Engineer: The target is the bromodomain of Saccharomyces cerevisiae Bromodomain-containing factor 1: PQNPIPKHQQKHALLAIKAVKRLKDARPFLQPVDPVKLDIPFYFNYIKRPMDLSTIERKLNVGAYEVPEQITEDFNLMVNNSIKFNGPNAGISQMARNIQASFEKHMLNM

The starting nanobody is: DVQLVESGGGLVQAGGSLRLSCAASGFTVSEYLMYWGRQAPGKGREWVSGINPVGGLKAYASSVKGRFTISRDNAKNTLYLQMNNLKPEDTALYYCAKLDSNGTITTYWGQGTQVTVSS

Structure prediction before any mutation:
């Protein structure tokens, strides 16, 4: 990308992502979904834009985001993918909402 | 307890149709990803079609797309597979499955219903 976000915003967002990754509820979201290992080979029939915390962190590190709203969009995509695939009442989806709330708090407090 | 009971299988000539049913108990089918799979003799399991809990989005394996239709009836807590233009290659044990995602992914299976397509 030609116009990455300012470095102070990048550092702030990286700290937020790293803090979220330490949460117990972040465990299912630390790496991309692996449909073979999880025995859900049809995952990509439902989820066209996969997202996870490692991908967000990599995109931050390489300067792929141009505005802070794009980081939040990827985070929300990750959460919405879980709700879409697993359903709103699944335990994994509640974990997704919990880390979303934490991410939002970190972004506001910084 | 989770129970999944398939029915509607049988012997049918090529080109024919069957409608499979999966009566579910112990959970609400609209709240989980539900799918049909099949296993032909001497072959591994193959995913056929699924319906997700959000909006009821349907997906199909390429081998059945355009011929099979998944649906559910929430009032009857039942999943269906309408199979049209059946081919001998569709011969298999058909089973329904529920995907449960509470920290780890767990799949619950029915016992299956046999579909045999004669040429």
């Amino acid at each position: 990308p030609q116009n990455p976000i300012p470095k102070h915003q990048q550092k702030h967002a990286l700290l937020a992502i790293k803090a979220v990754k330490r949460l117990k509820d972040a465990r299912p979201f630390l790496q991309p979904v692996d449909p073979v290992k999880l025995d859900i080979p049809f995952y990509f029939n439902y989820i066209k834009r996969p997202m996870d915390l490692s991908t967000i962190e990599r995109k931050l590190n390489v300067g792929a985001y141009e505005v802070p709203e794009q980081i939040t969009e990827d985070f929300n995509l990750m959460v919405n993918n879980s709700i879409k695939f697993n359903g709103p009442n699944a335990g994994i989806s509640q974990m997704a909402r919990n880390i979303q709330a934490s991410f939002e708090k970190h972004m506001l407090n910084m | 307890d989770v129970q999944l009971v398939e029915s509607g299988g049988g012997l049918v000539q090529a080109g024919g149709s069957l409608r499979l049913s999966c009566a579910a108990s112990g959970f609400t089918v609209s709240e989980y990803l539900m799918y049909w799979g099949r296993q032909a003799p001497g072959k591994g399991r193959e995913w056929v079609s699924g319906i997700n809990p959000v909006g009821g989005l349907k997906a199909y394996a390429s081998s059945v797309k355009g011929r099979f239709t998944i649906s559910r009836d929430n009032a009857k807590n039942t999943l269906y597979l309408q199979m049209n233009n059946l081919k001998p290659e569709d011969t298999a044990l058909y089973y329904c499955a529920k995907l449960d995602s509470n920290g780890t992914i767990t799949t619950y299976w029915g016992q299956g219903t046999q579909v045999t397509v004669s040429s």

Analyst: Every structure and outcome here is a model's prediction, not an experimental result.

Engineer: Numbering sequentially along each chain, where does a binder with Gly103→Tyr and Ile105→Thr land relative to the start?

Analyst: Below it in the predictions, so the start remains the baseline. In CDR3, Gly103 grazes target Ile92 and Met95, while Ile105 rests against target Leu38 and Ile40. The variant has no reliable pose. Crowding or lost hydrophobic contact could be responsible.

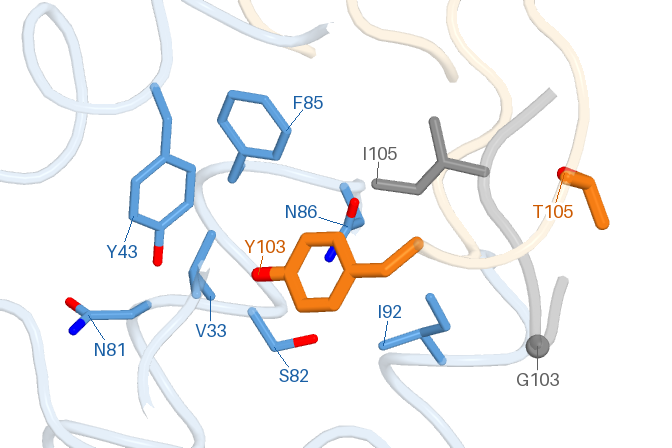
Gly103→Tyr and Ile105→Thr overlaid on the earlier pose near target Asn86 and Ile92, with old side chains gray, new ones orange and target residues blue. These views use one predicted model apiece and draw its polar contacts as dashes; some don't hold up in repeat predictions, and the text doesn't count them.

Engineer: Quick check on Pro53→Tyr with Ala59→Trp: gain, loss, or wash?

Analyst: A predicted loss. In CDR2, Pro53 meets target Gly87, and Ala59 meets target Tyr46. Both replacements add large rings, but the variant cannot be placed confidently, and neither can be blamed alone.

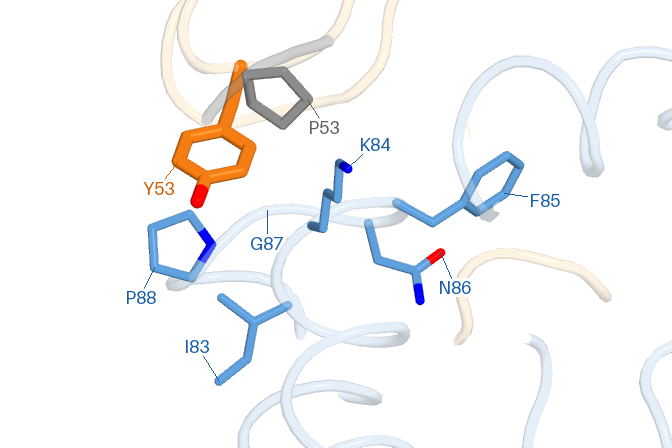
Pro53→Tyr near target Phe85 and Gly87.

Engineer: Say we engineer in Ser101→Gln. Gain, loss, or no real change in binding?

Analyst: A computed loss. Ser101 in CDR3 hydrogen-bonds to target Asn86, nestles against it and Ile92, and pairs backbones with that isoleucine. Glutamine gives no dependable pose, perhaps because it is too long for this spot.

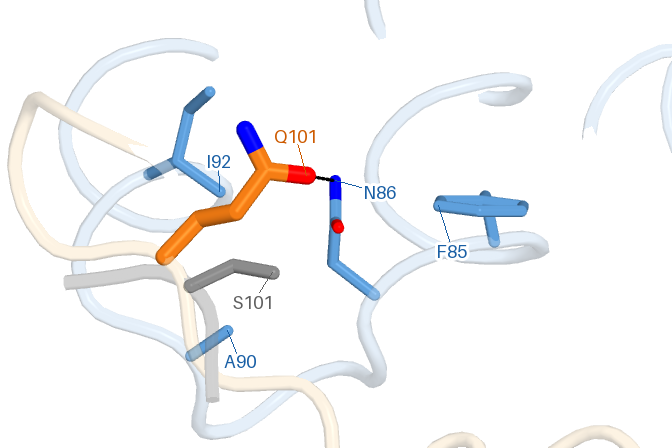
Ser101→Gln near target Asn86 and Ile92.

Engineer: Where does Leu33→Tyr land relative to the baseline?

Analyst: Above it, as modelled, and it is carried forward. Leu33 in CDR1 contacts target Phe42, Tyr46 and Phe85. Tyrosine keeps the first two and adds a hydrogen bond to target Tyr46. A ring with a polar tip seems to suit this aromatic patch.

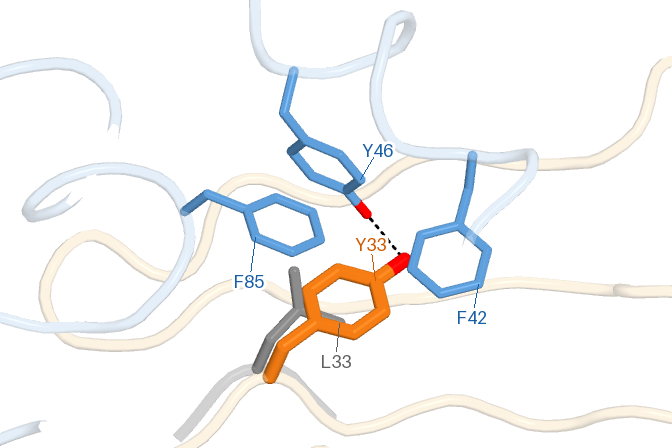
Leu33→Tyr among target Phe42, Tyr46 and Phe85.

Engineer: Quick check on Leu57→Ile with Ser101→Gln: gain, loss, or wash?

Analyst: A large predicted loss. Leu57 in CDR2 lies against target Tyr46, and binder Ser101 bonds to target Asn86 and the backbones of Gly91 and Ile92. No trustworthy pose emerges, and this step cannot separate the mutations.

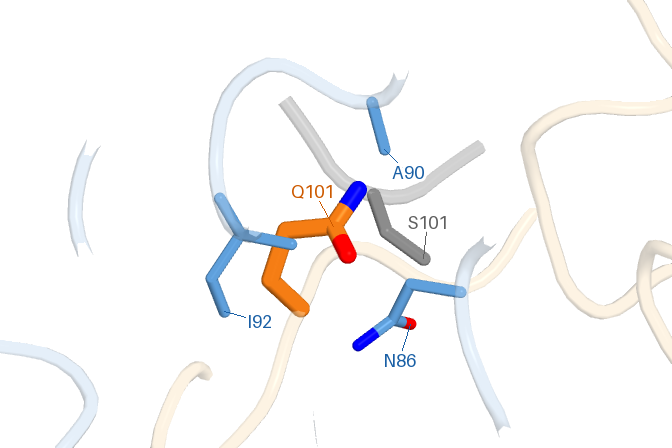
Ser101→Gln beside target Asn86, Ala90 and Ile92.

Engineer: Say we introduce Asn102→Ser. Does binding change?

Analyst: No real change is predicted, so Asn102 stays. This CDR3 residue trades a hydrogen bond to the backbone of target Gly91 for a backbone-to-backbone bond with target Ile92. One may compensate for the other.

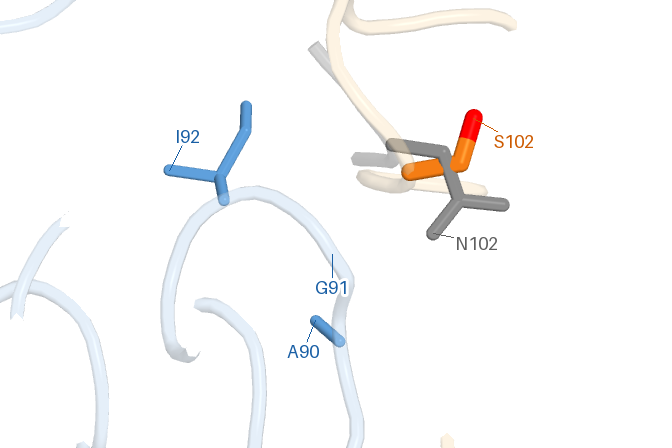
Asn102→Ser near target Gly91 and Ile92.

Engineer: Where does Ser101→Gln alone land against the Tyr33 baseline?

Analyst: Far below it in the predictions. Serine's bonds around target Asn86 give way to an uncertain pose, so glutamine is enough for a large drop without the mutation at binder position 57.

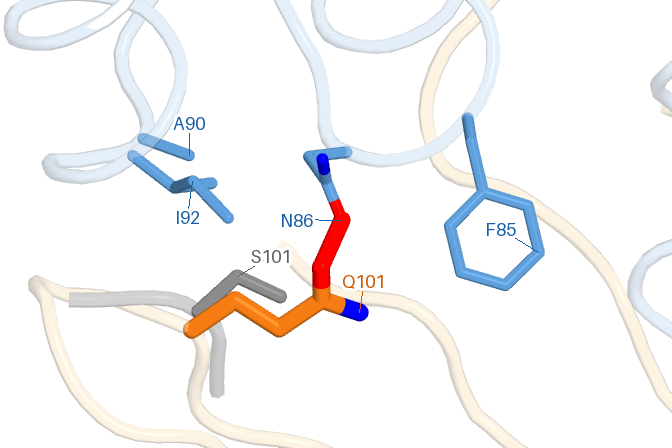
Ser101→Gln with target Phe85, Asn86 and Ile92.

Engineer: Quick check on Tyr33→Ile: gain, loss, or wash?

Analyst: A modelled loss. Isoleucine touches target Phe85 but gives up Phe42 and Tyr46, including the hydrogen bond. Binder Ile51 gains a backbone bond to target Tyr46, apparently too little to replace what tyrosine supplies.

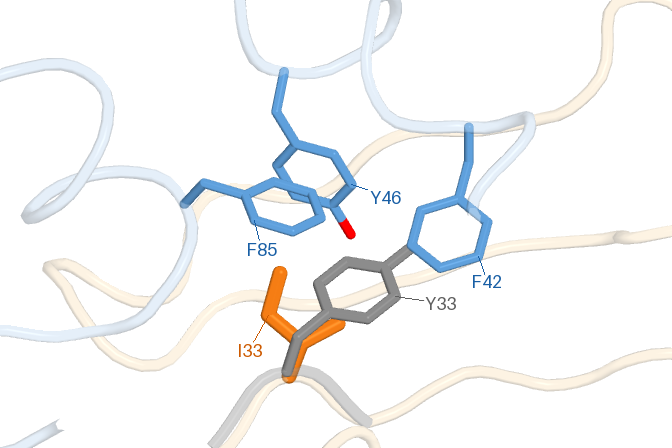
Tyr33→Ile among target Phe42, Tyr46 and Phe85.

Engineer: Say we put in Leu99→Trp. Gain, loss, or no real change?

Analyst: A large predicted loss. Leu99 in CDR3 sits against target Ile40 and Phe85. Tryptophan is also hydrophobic, yet yields no convincing pose, which suggests its double ring is too bulky.

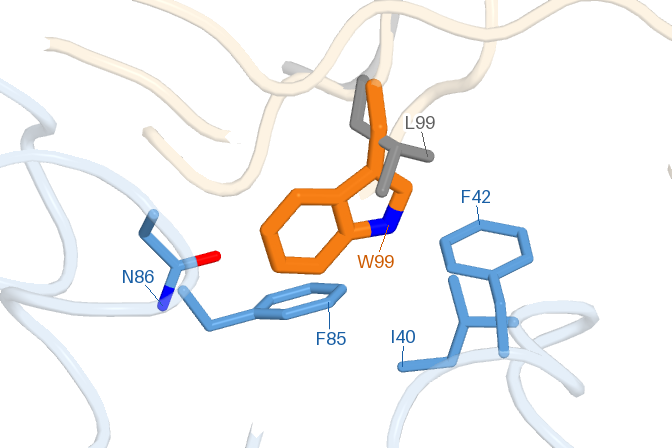
Leu99→Trp overlaid on the earlier pose near target Ile40 and Phe85.

Engineer: Where does Pro53→Phe land?

Analyst: Far below the baseline, as computed. Proline fits against target Phe85 and Gly87, while the variant's placement is unresolved. Proline's compactness, or its restraint on the CDR2 backbone, may matter.

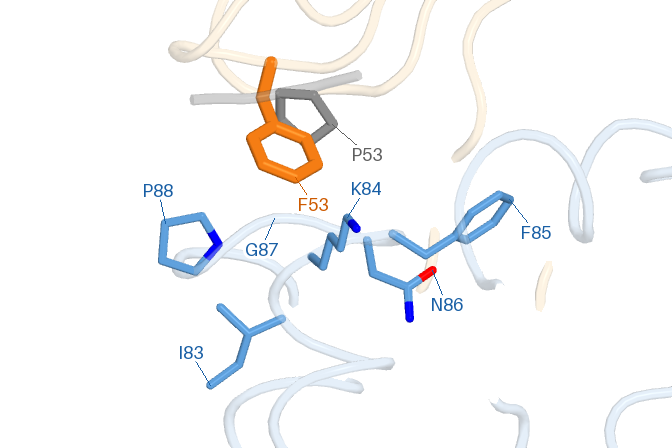
Pro53→Phe near target Phe85 and Gly87.

Engineer: Quick check on Gly103→Pro: gain, loss, or wash?

Analyst: A predicted gain, and Pro103 joins Tyr33 in the baseline. Glycine only brushes target Pro28, Ile92 and Met95, whereas proline settles against them. Its small nonpolar ring probably fills spare room and may also stiffen CDR3.

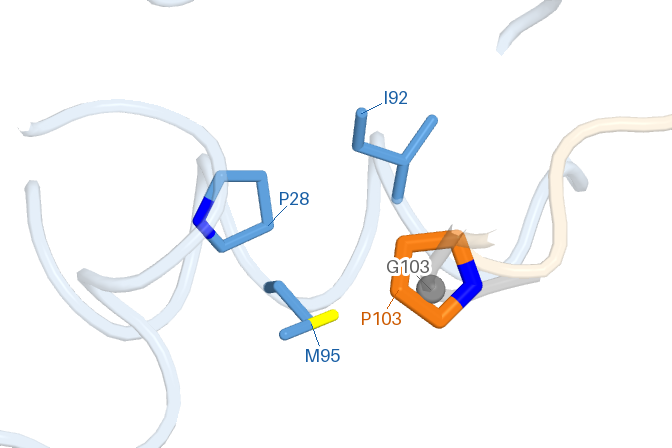
Gly103→Pro with target Pro28, Ile92 and Met95.

Engineer: Say we combine Glu31→Asp and Val54→Ile. What happens to binding?

Analyst: It is predicted to weaken. In CDR1, Glu31 skims target Asn86, Gly87 and Asn89, and aspartate makes a hydrogen bond to that last residue. In CDR2, position 54 shifts from target Ile83 and Lys84 to Pro88. These contacts do not clearly explain the drop.

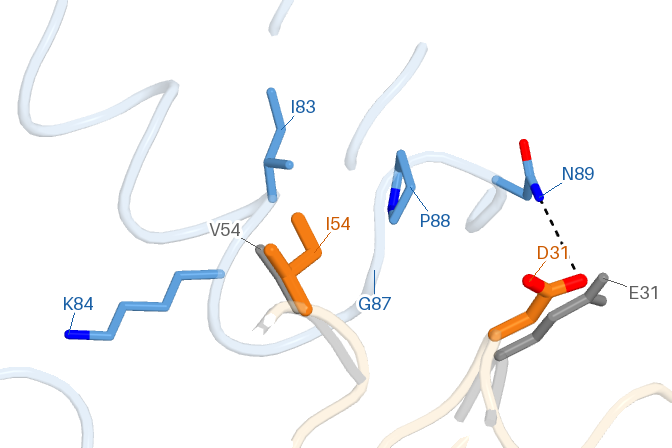
Glu31→Asp and Val54→Ile near target Lys84, Pro88 and Asn89.

Engineer: Where does Ile105→Leu land relative to the baseline?

Analyst: Far below it, by prediction. Isoleucine leans on target Leu38 and Ile40, and leucine leaves the pose in doubt. The two are the same size, so the position of the branch may be what counts.

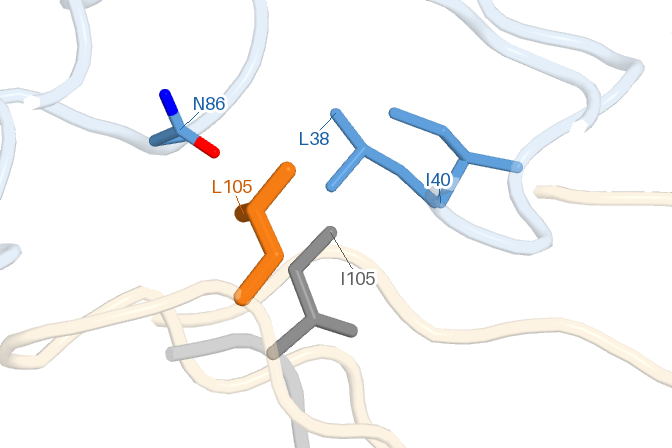
Ile105→Leu near target Leu38 and Ile40.

Engineer: Quick check on Tyr35→Thr with Leu99→Tyr: gain, loss, or wash?

Analyst: A large computed loss. Tyr35 in CDR1 contacts target Phe42, and binder Leu99 contacts target Ile40 and Phe85. The pair has no reliable pose. Removing one ring could cost packing, and adding the other could cause crowding.

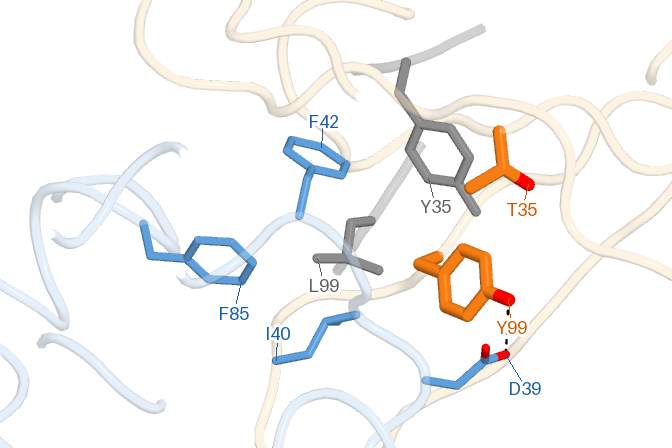
Tyr35→Thr and Leu99→Tyr near target Ile40, Phe42 and Phe85.

Engineer: Say we add Ser101→Gln now that Pro103 is present. Gain, loss, or no real change?

Analyst: A large predicted loss, again without a settled pose. The nearby proline does not appear to ease the need for serine's close fit at target Asn86 and Ile92.

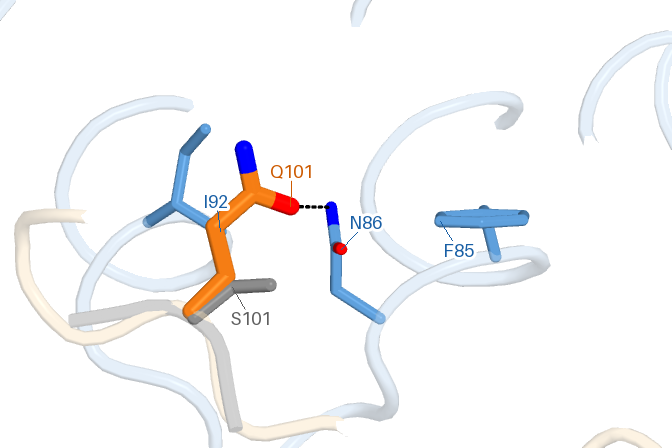
Ser101→Gln beside target Phe85, Asn86 and Ile92.

Engineer: Where does Gly50→Leu with Leu99→Met land?

Analyst: Far below the baseline, as modelled. Gly50 in CDR2 bonds through its backbone to target Tyr46, an approach that a side chain might obstruct. Flexible methionine might also fit target Ile40 and Phe85 less well than leucine. With paired mutations and no clear pose, the cause stays open.

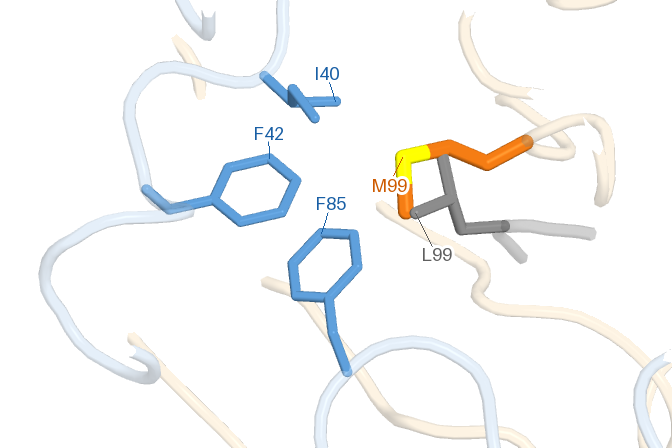
Leu99→Met near target Ile40, Phe42 and Phe85.

Engineer: Quick check on Pro53→Trp: gain, loss, or wash?

Analyst: A large predicted loss. Tryptophan leaves target Phe85, keeps Gly87 and reaches Ile83, Lys84 and Pro88, hydrogen-bonding to the backbones of Ile83 and Lys84. However, binder Asn52 loses its bond to target Lys84, and binder Val54 loses target Ile83 and Lys84. The big ring seems to make its contacts at its neighbors' expense.

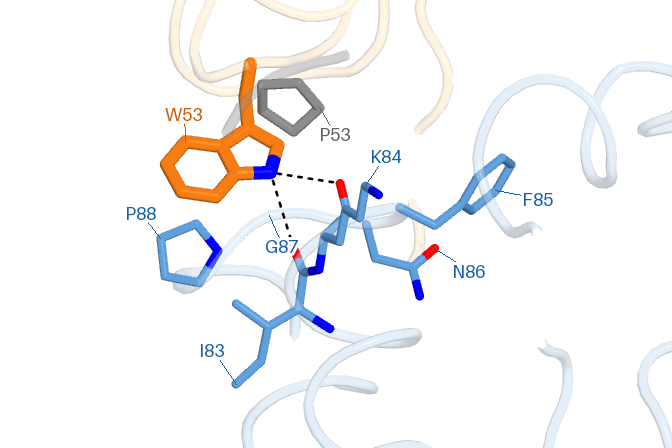
Pro53→Trp with target Ile83, Lys84, Gly87 and Pro88.

Engineer: Say we engineer in Val54→Trp. How does binding respond?

Analyst: It is expected to fall sharply. Valine rests on target Ile83 and Lys84, and the tryptophan variant cannot be placed with confidence. This stretch of CDR2 may have little room for bulk.

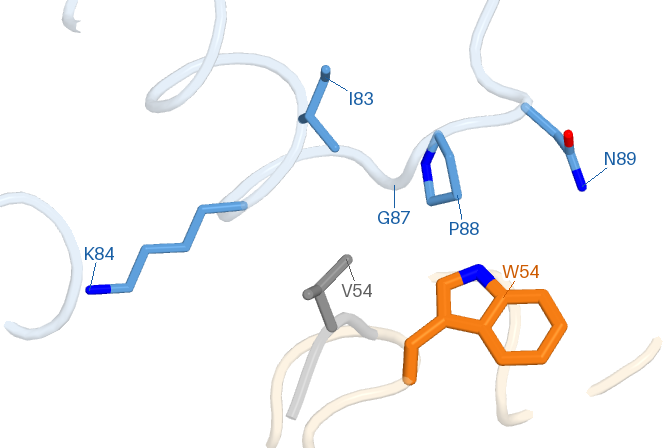
Val54→Trp overlaid on the earlier pose near target Ile83 and Lys84.

Engineer: Where does Gly55→Glu with Leu57→Ile land?

Analyst: Far above the baseline in the predictions, and both are kept. Gly55 in CDR2 has no steady contact, while glutamate just reaches target Lys84, possibly adding charge attraction. Ile57 lies against target Tyr46, as leucine does. Elsewhere, binder Pro53 gains target Asn86, binder Val54 moves from target Ile83 and Lys84 to Pro88, and binder Leu99 swaps target Ile40 for Phe42. The interface may be settling differently, but neither mutation can take the credit alone.

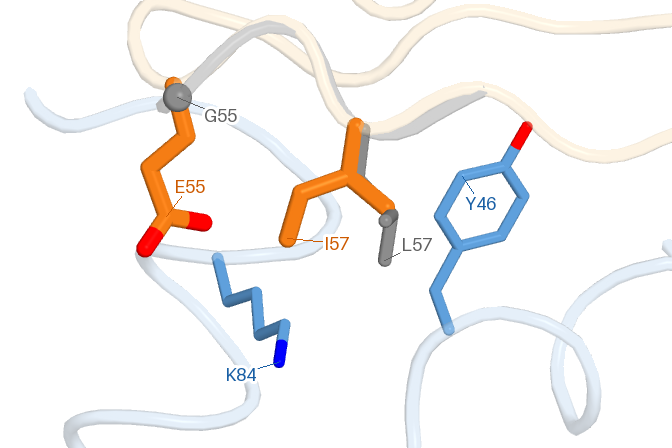
Gly55→Glu and Leu57→Ile near target Tyr46 and Lys84.

Engineer: Which design is best overall?

Analyst: The one carrying Leu33→Tyr, Gly55→Glu, Leu57→Ile and Gly103→Pro, predicted to be far better than the start, with a confidently modelled interface: DVQLVESGGGLVQAGGSLRLSCAASGFTVSEYYMYWGRQAPGKGREWVSGINPVEGIKAYASSVKGRFTISRDNAKNTLYLQMNNLKPEDTALYYCAKLDSNPTITTYWGQGTQVTVSS

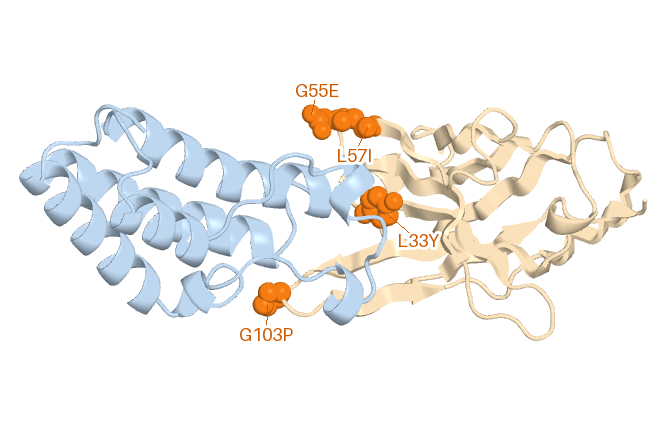
The final complex, with the target pale blue, the binder pale orange and side chains that differ from the start as orange spheres.

Engineer: What does this target want from a binder?

Analyst: The predictions favor covering the target's aromatic Phe42, Tyr46 and Phe85. Of the residues tried at binder position 33, tyrosine does best, offering both a ring and a hydrogen bond. Binder Tyr35, Trp47, Asn52, Ala59 and Leu99 surround that patch, while the backbones of binder Gly50 and Ile51 bond to target Tyr46.

In CDR3, they favor small, polar Ser101 at target Asn86, compact Pro103 against target Pro28, Ile92 and Met95, and Ile105 at target Ile40. Binder position 102 accepts asparagine or serine. In CDR2, they favor keeping Pro53 and Val54 and adding Glu55 and Ile57 together.

They disfavor glutamine at binder position 101, leucine at 105, and large aromatics at 53, 54 and 99. Extra contacts alone are not enough, so judge a new side chain also by what its neighbors gain or lose.